Substitutions in a nanobody against a bacterial PIN domain-containing protein

A surface built largely of aliphatic side chains poses a chemical problem: it offers few charges to recognize, so a binder must match its shape while finding partners for any polar backbone groups it covers. The site considered here, on a bacterial PIN domain-containing protein, was such a surface, formed by helices and adjoining loops.

Target sequence: MILDAGFLISVDRGDEAARSFLEAAKRAGRALHTTHPVVAQVWRNGARQARLARLLSSAVTTHALDNGVAVGLILEASGTNDVVAAHLVITALRLGHDVLTGDVSDIGHLAKVVGPTAPTVHAWP

Starting nanobody: QVQLQESGGGLVQPGSSLRLSCAASGFNIILYDMHWVRQAPGKGPEWVSSIKYDGSEKNYATSVKGRFSISRDNPSKTLYLQMNSLRPEDSAVYYCAAENALREYPGRDDYDYRGQGTQVTVSS

All structures and binding outcomes here were computed, not measured. Numbering runs sequentially along each chain rather than by an antibody scheme. Target residues are marked as such, and all others belong to the binder. A script chose the substitutions, making each variant from the running best, initially the starting nanobody. Substitutions were carried forward only where stated.

1. Y105->G changed a CDR3 tyrosine that lay against target R94, L95 and G96. Afterward, the binder was predicted to hold the target more loosely than the running best did. No reliable pose emerged, but removing the ring probably cost packing, and glycine may have slackened the loop.

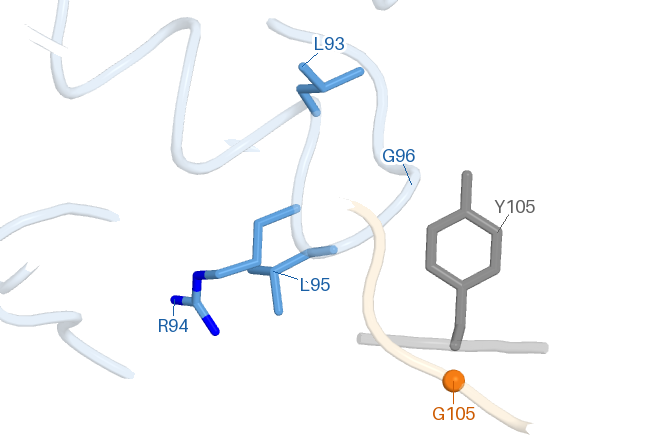
Y105->G beside target L93, R94, L95 and G96, with the old side chain gray, the new one orange and target residues blue. In every panel, a dashed line is a polar contact in that particular model; the text counts only contacts that most of the models share.

2. N28->P/L31->P/Y53->G/R103->L involved all three CDRs. N28 shared a backbone hydrogen bond with target V113, and L31 touched target A70, I90 and L93. Y53 hydrogen-bonded to target N67 and met target A70 and L73, while R103 grazed target R94. I read the prediction as a large loss for binding. The pose was uncertain and no single cause could be isolated, though two prolines could well have distorted CDR1.

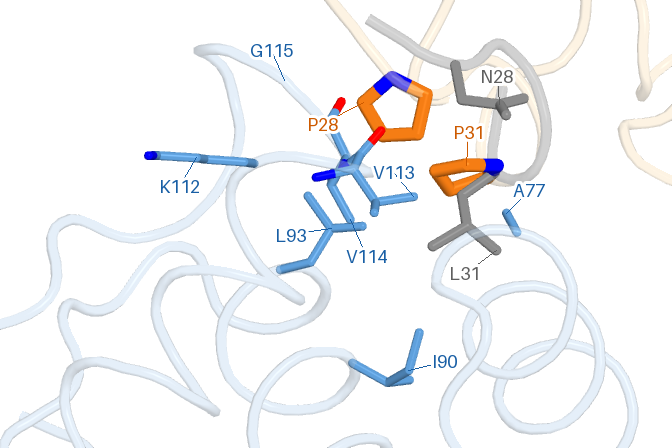
L31->P and N28->P, overlaid on the earlier pose, near target I90, L93 and V113.

3. L31->I altered the CDR1 leucine resting on target A70, I90 and L93. Judged against the running best, it conferred diminished predicted binding. The variant could not be placed confidently. Isoleucine is equally large but branches nearer the backbone, suggesting that shape mattered as well as hydrophobicity.

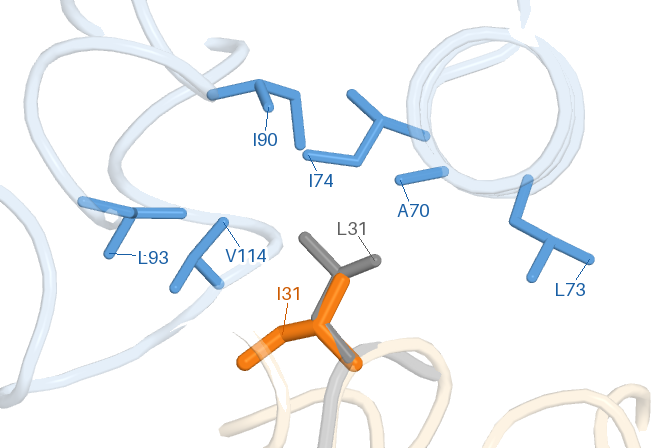
L31->I among target A70, I74, I90 and L93.

4. E104->D shortened a CDR3 residue that engaged target R94 through packing, a salt bridge and a backbone hydrogen bond. The modelled hold was looser than the running best's. All three interactions survived, but Y32 lost its hydrogen bond to the target V114 backbone. Perhaps the shorter acid kept its partner by shifting the binder.

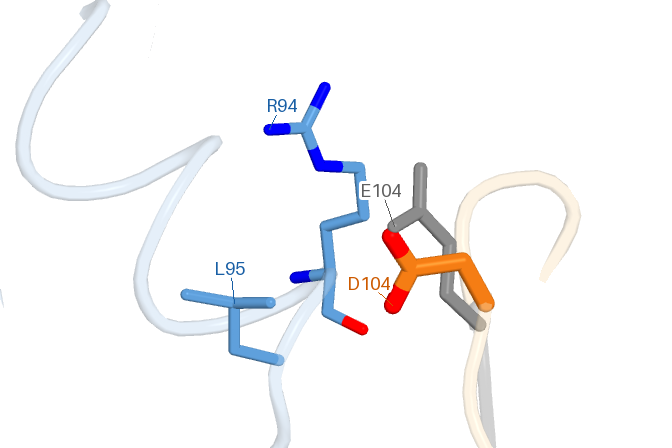
E104->D beside target R94 and L95.

5. Y32->W enlarged a CDR1 residue that hydrogen-bonded to target T117 and the target V114 backbone. As I see the prediction, this was a non-event for binding. Tryptophan kept the backbone bond and packed against the threonine instead, its ring NH plausibly standing in for the hydroxyl as a donor. Tyrosine stayed.

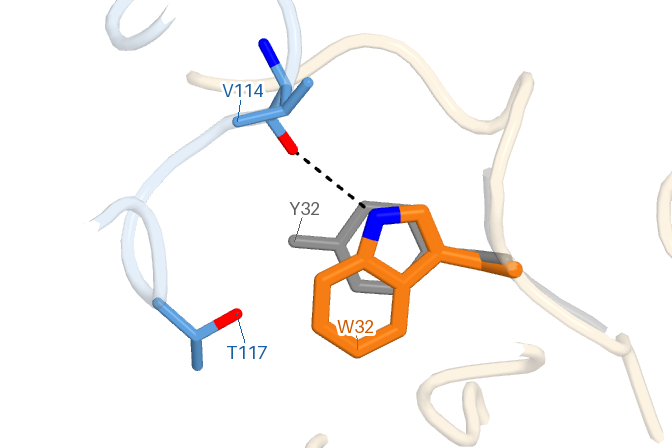
Y32->W beside target V114 and T117.

6. F27->R/Y32->A/Y53->W/E104->R replaced three aromatics and an acid. F27 skimmed target V113 through P116, Y32 bonded to target V114 and T117, Y53 met target N67, A70 and L73, and E104 paired with target R94. Against the running best, predicted binding was greatly diminished. No trustworthy pose resulted. Placing arginine opposite arginine and deleting the Y32 hydroxyl were plausible contributors, but their effects could not be separated.

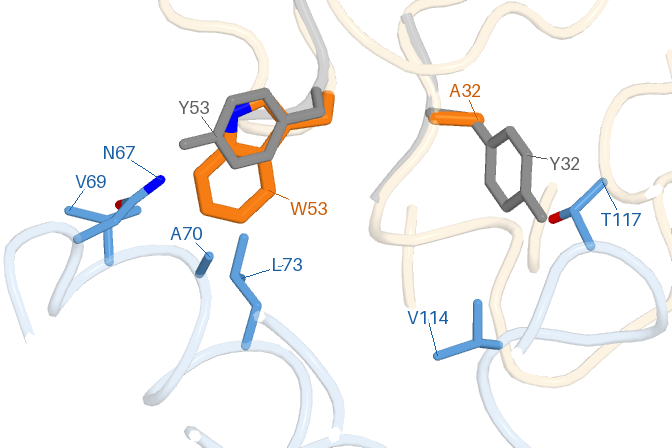
Y53->W and Y32->A, overlaid on the earlier pose, near target N67, A70, L73, V114 and T117.

7. N100->Q lengthened a CDR3 amide that touched target L93 and hydrogen-bonded to its backbone. The binder was predicted to hold on more tightly, and this became the running best. Glutamine kept both interactions, while L102 traded target R94 for target L93, which L31 released. The extra methylene may have let neighboring side chains settle better.

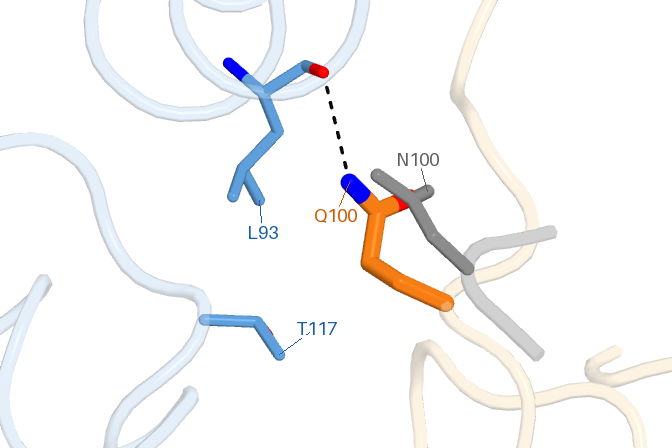
N100->Q near target L93 and T117.

8. L102->F changed the CDR3 leucine seated on target A70, I90 and L93. The computed result was a large loss for binding. Phenylalanine touched target A70 and R94 but left the other two hydrophobic partners, suggesting that its broad, rigid ring did not fit where leucine had.

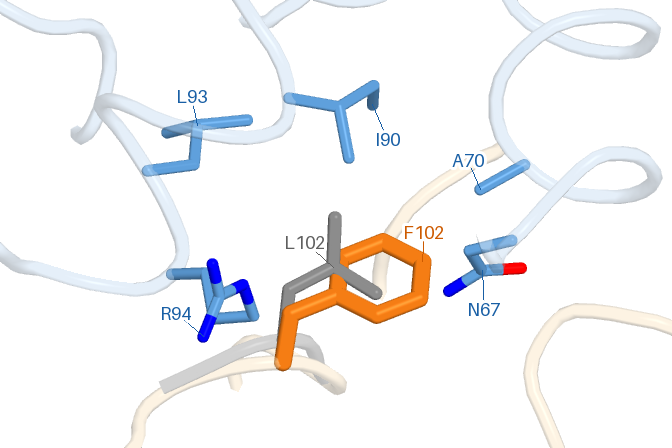
L102->F near target A70, I90, L93 and R94.

9. I30->V trimmed a CDR1 side chain lying on target L73, I74 and A77. Judged against the running best, it conferred improved predicted binding and was carried forward. Valine retained target L73 and A77 only. Losing a contact does not explain a gain, although the smaller residue may have eased crowding against the helix.

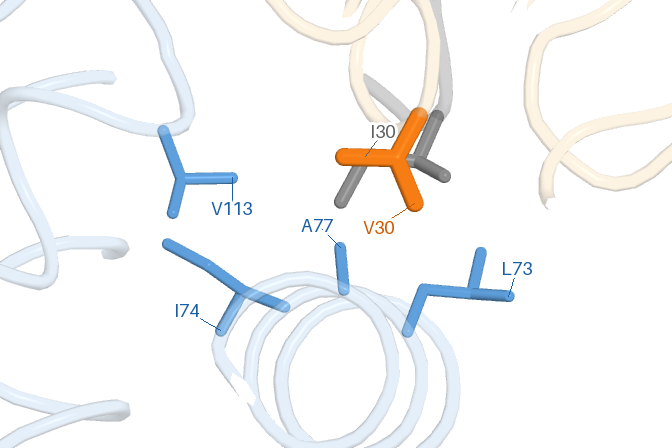
I30->V against target L73, I74 and A77.

10. F27->Y added a hydroxyl to a CDR1 ring that only brushed target V113, V114 and G115. The expected hold was looser than the running best's. Yet tyrosine made fuller contact, with target V114, G115 and P116, so the contacts left this result unexplained.

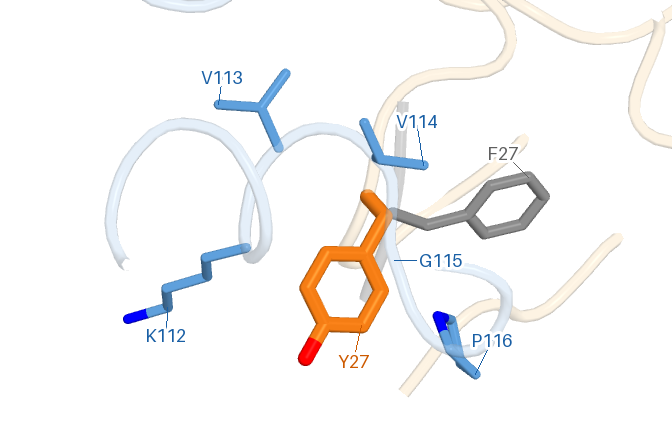
F27->Y beside target V113, V114, G115 and P116.

11. N28->S/G55->E/R103->I/Y105->G spanned the three CDRs. N28 bonded backbone to backbone with target V113, G55 had no lasting contact, R103 grazed target L93, R94 and T117, and Y105 covered target R94 through G96. To my eye, the prediction was a large loss for binding. S28 kept the bond and packed on its partner, I103 met target L93, and neither E55 nor G105 engaged. Q100 switched its hydrogen bond from the target L93 backbone to target T117. Losing Y105 probably contributed, given variant 1.

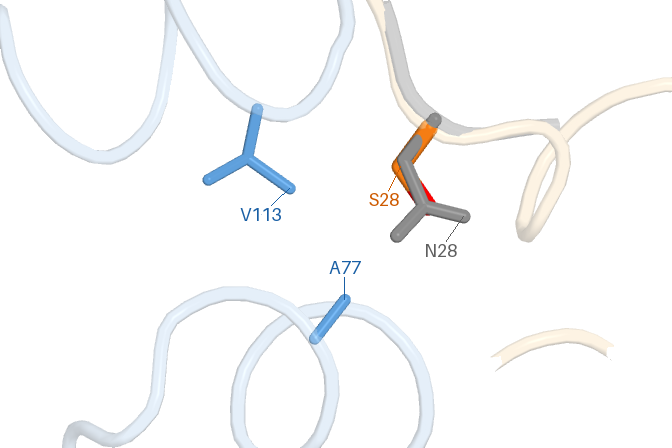
N28->S, from the combined variant, near target A77 and V113.

12. Y32->F/Q100->E/Y105->G/G107->P altered CDR1 and CDR3. Y32 hydrogen-bonded to target V114 and T117, Q100 bonded to target L93, Y105 covered target R94 through G96, and G107 had no stable partner. Relative to the running best, the set conferred diminished modelled binding. F32 made only glancing contact, E100 bonded to target T117 instead, and G105 and P107 stayed clear. N28 also lost its backbone bond, and L31 and L102 lost some packing. Removing two side-chain donors may have compounded the missing Y105 ring.

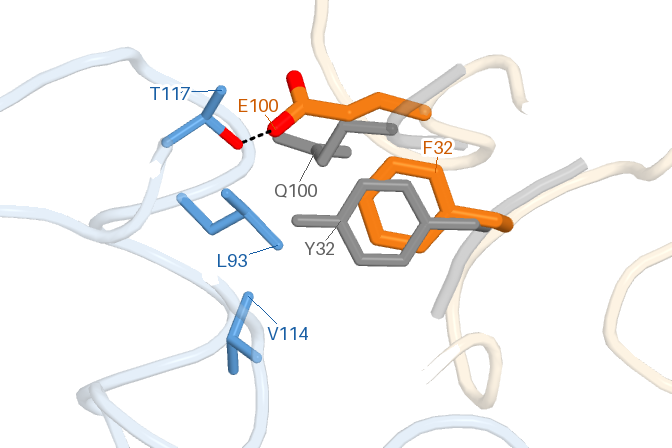
Y32->F and Q100->E near target L93, V114 and T117.

13. N28->S, now alone, changed the CDR1 residue whose backbone bonded to that of target V113. The binder was predicted to grip more tightly than the running best, and serine was kept. The bond persisted and F27 gained packing on target V114, perhaps because a smaller neighbor let the loop settle closer. Variant 11 had evidently masked a useful substitution.

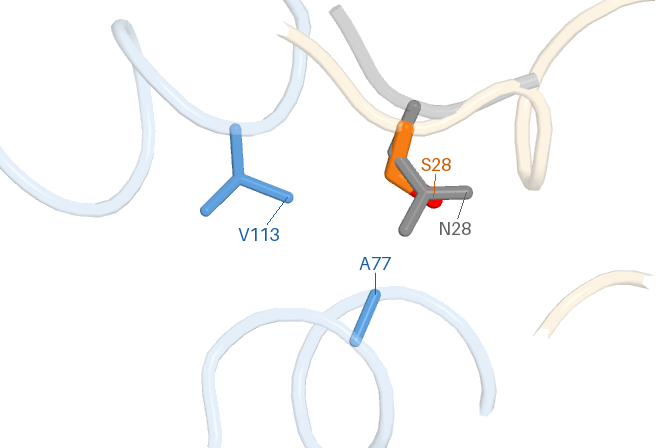
N28->S near target A77 and V113.

14. Y111->L replaced a CDR3 tyrosine with no persistent target contact. I take the computed outcome as a loss for binding. Leucine made no steady contact either, but Q100 lost its bond to the target L93 backbone. The tyrosine may have supported the loop's shape from within the binder.

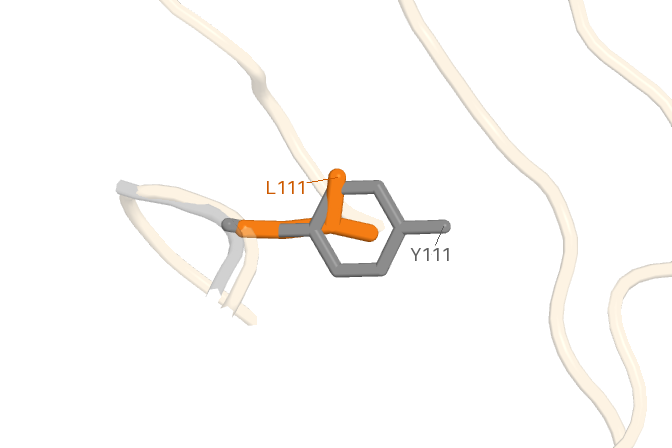
Y111->L, with no target residue close enough to draw.

15. Y113->F removed the hydroxyl from a CDR3 ring resting on target P116. Judged against the running best, it conferred essentially no change in predicted binding and was not adopted. Phenylalanine still met that proline, although Y32 no longer did. The ring apparently sufficed.

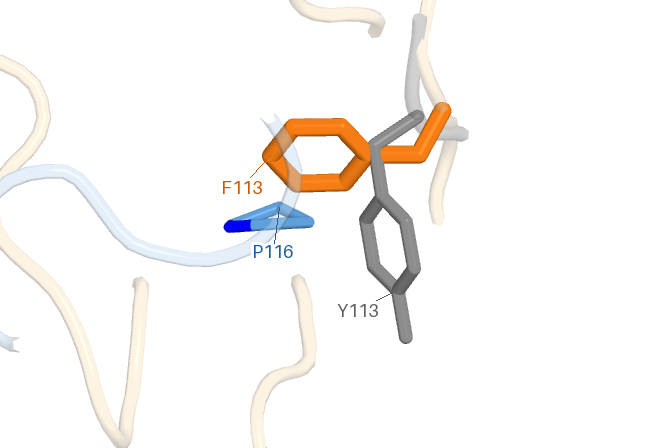
Y113->F against target P116.

16. L31->F enlarged the leucine then touching target A70, I74 and I90. The modelled binder held on far more loosely than the running best. Phenylalanine added target L73 and V114 to those partners, but V30 lost target A77, Y53 lost target A70, and L102 lost target L93. The ring probably wedged its neighbors away.

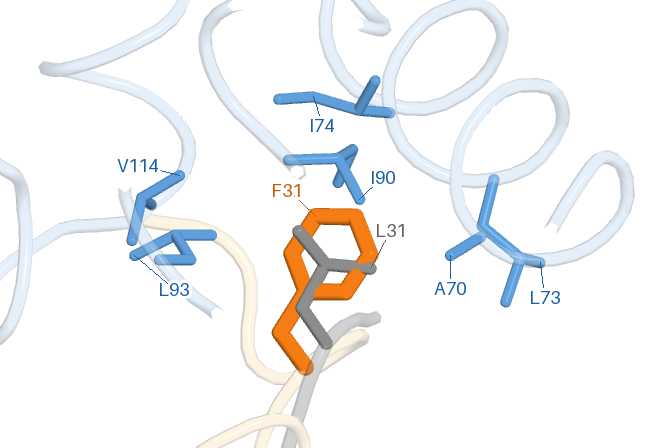
L31->F among target A70, L73, I74, I90 and V114.

17. F27->Y/E99->R/R108->P/Y113->F changed two rings and two charged CDR3 residues. F27 lay along target V114, G115 and P116, Y113 met target P116, and neither E99 nor R108 had steady contact. The prediction was a gain for binding, and all four were carried forward. Both rings kept their partners, while R99 and P108 remained unengaged. Framework Q3 replaced V2 against target P116, and Y32 lost packing on target V114 and P116. Neither ring substitution had helped alone in earlier backgrounds, so altered CDR3 shape or charge may have mattered, but no substitution could be credited individually.

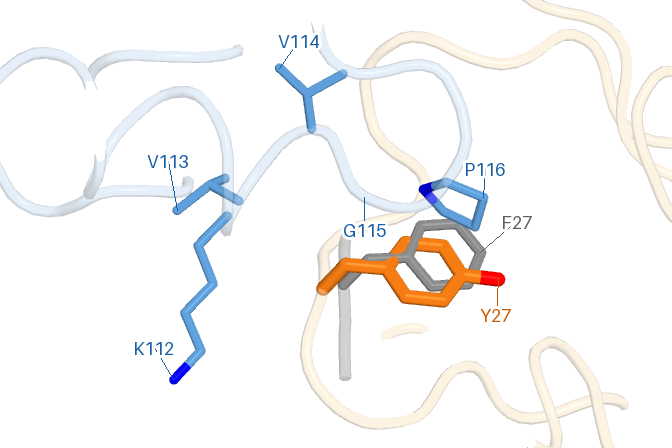
F27->Y, from the combined variant, beside target V114, G115 and P116.

18. D54->V replaced a CDR2 aspartate lightly touching target V69 and L73. Against the running best, it conferred greatly diminished predicted binding. Valine merely brushed target V69. Meanwhile Q100 exchanged its bond to the target L93 backbone for one to target T117, and Y105 left target R94 and L95. Aspartate may have maintained a CDR2 turn that helped orient the binder.

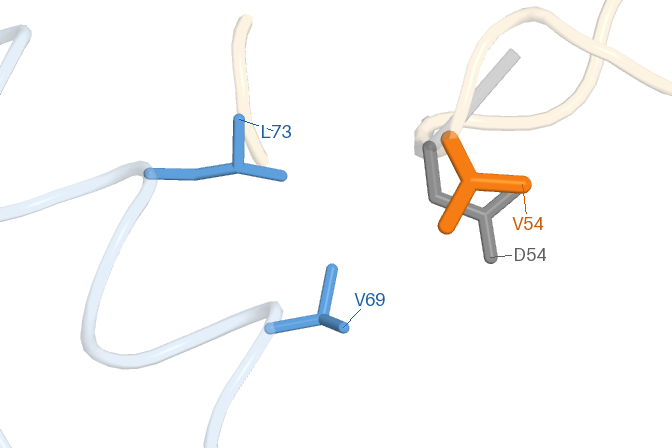
D54->V near target V69 and L73.

The overall best was variant 17, predicted to bind far better than the start. It carried F27->Y/N28->S/I30->V/E99->R/N100->Q/R108->P/Y113->F.

Final sequence: QVQLQESGGGLVQPGSSLRLSCAASGYSIVLYDMHWVRQAPGKGPEWVSSIKYDGSEKNYATSVKGRFSISRDNPSKTLYLQMNSLRPEDSAVYYCAARQALREYPGPDDYDFRGQGTQVTVSS

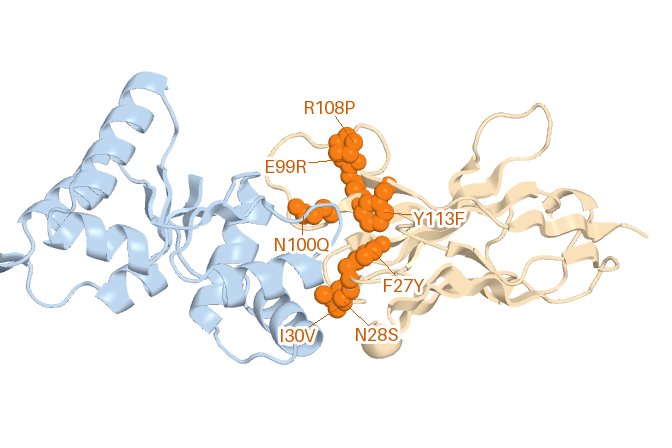
The whole final complex, with the target pale blue, the binder pale orange and side chains that differ from the start as orange spheres.

Against the target's helices, the predictions favored modest aliphatic side chains: valine at binder position 30 on target L73 and A77, and leucines at binder positions 31 and 102 around target A70 and I90. Aromatics suited the surrounding positions, with Y53 on target A70 and L73, Y105 across target R94 through G96, and Y27 and F113 beside target P116.

The favored polar contacts mostly addressed the target's backbone: the main chain of the small S28 to target V113, a donor-bearing ring (Y32 or W32) to target V114, and Q100 to target L93. E104 supplied the salt bridge to target R94, where glutamate fared better than aspartate.

The predictions argued against phenylalanine at either leucine position, isoleucine in place of L31, and stripping the Y105 ring. They also favored keeping D54 and Y111, which made little direct contact but seemed to help position the residues that did.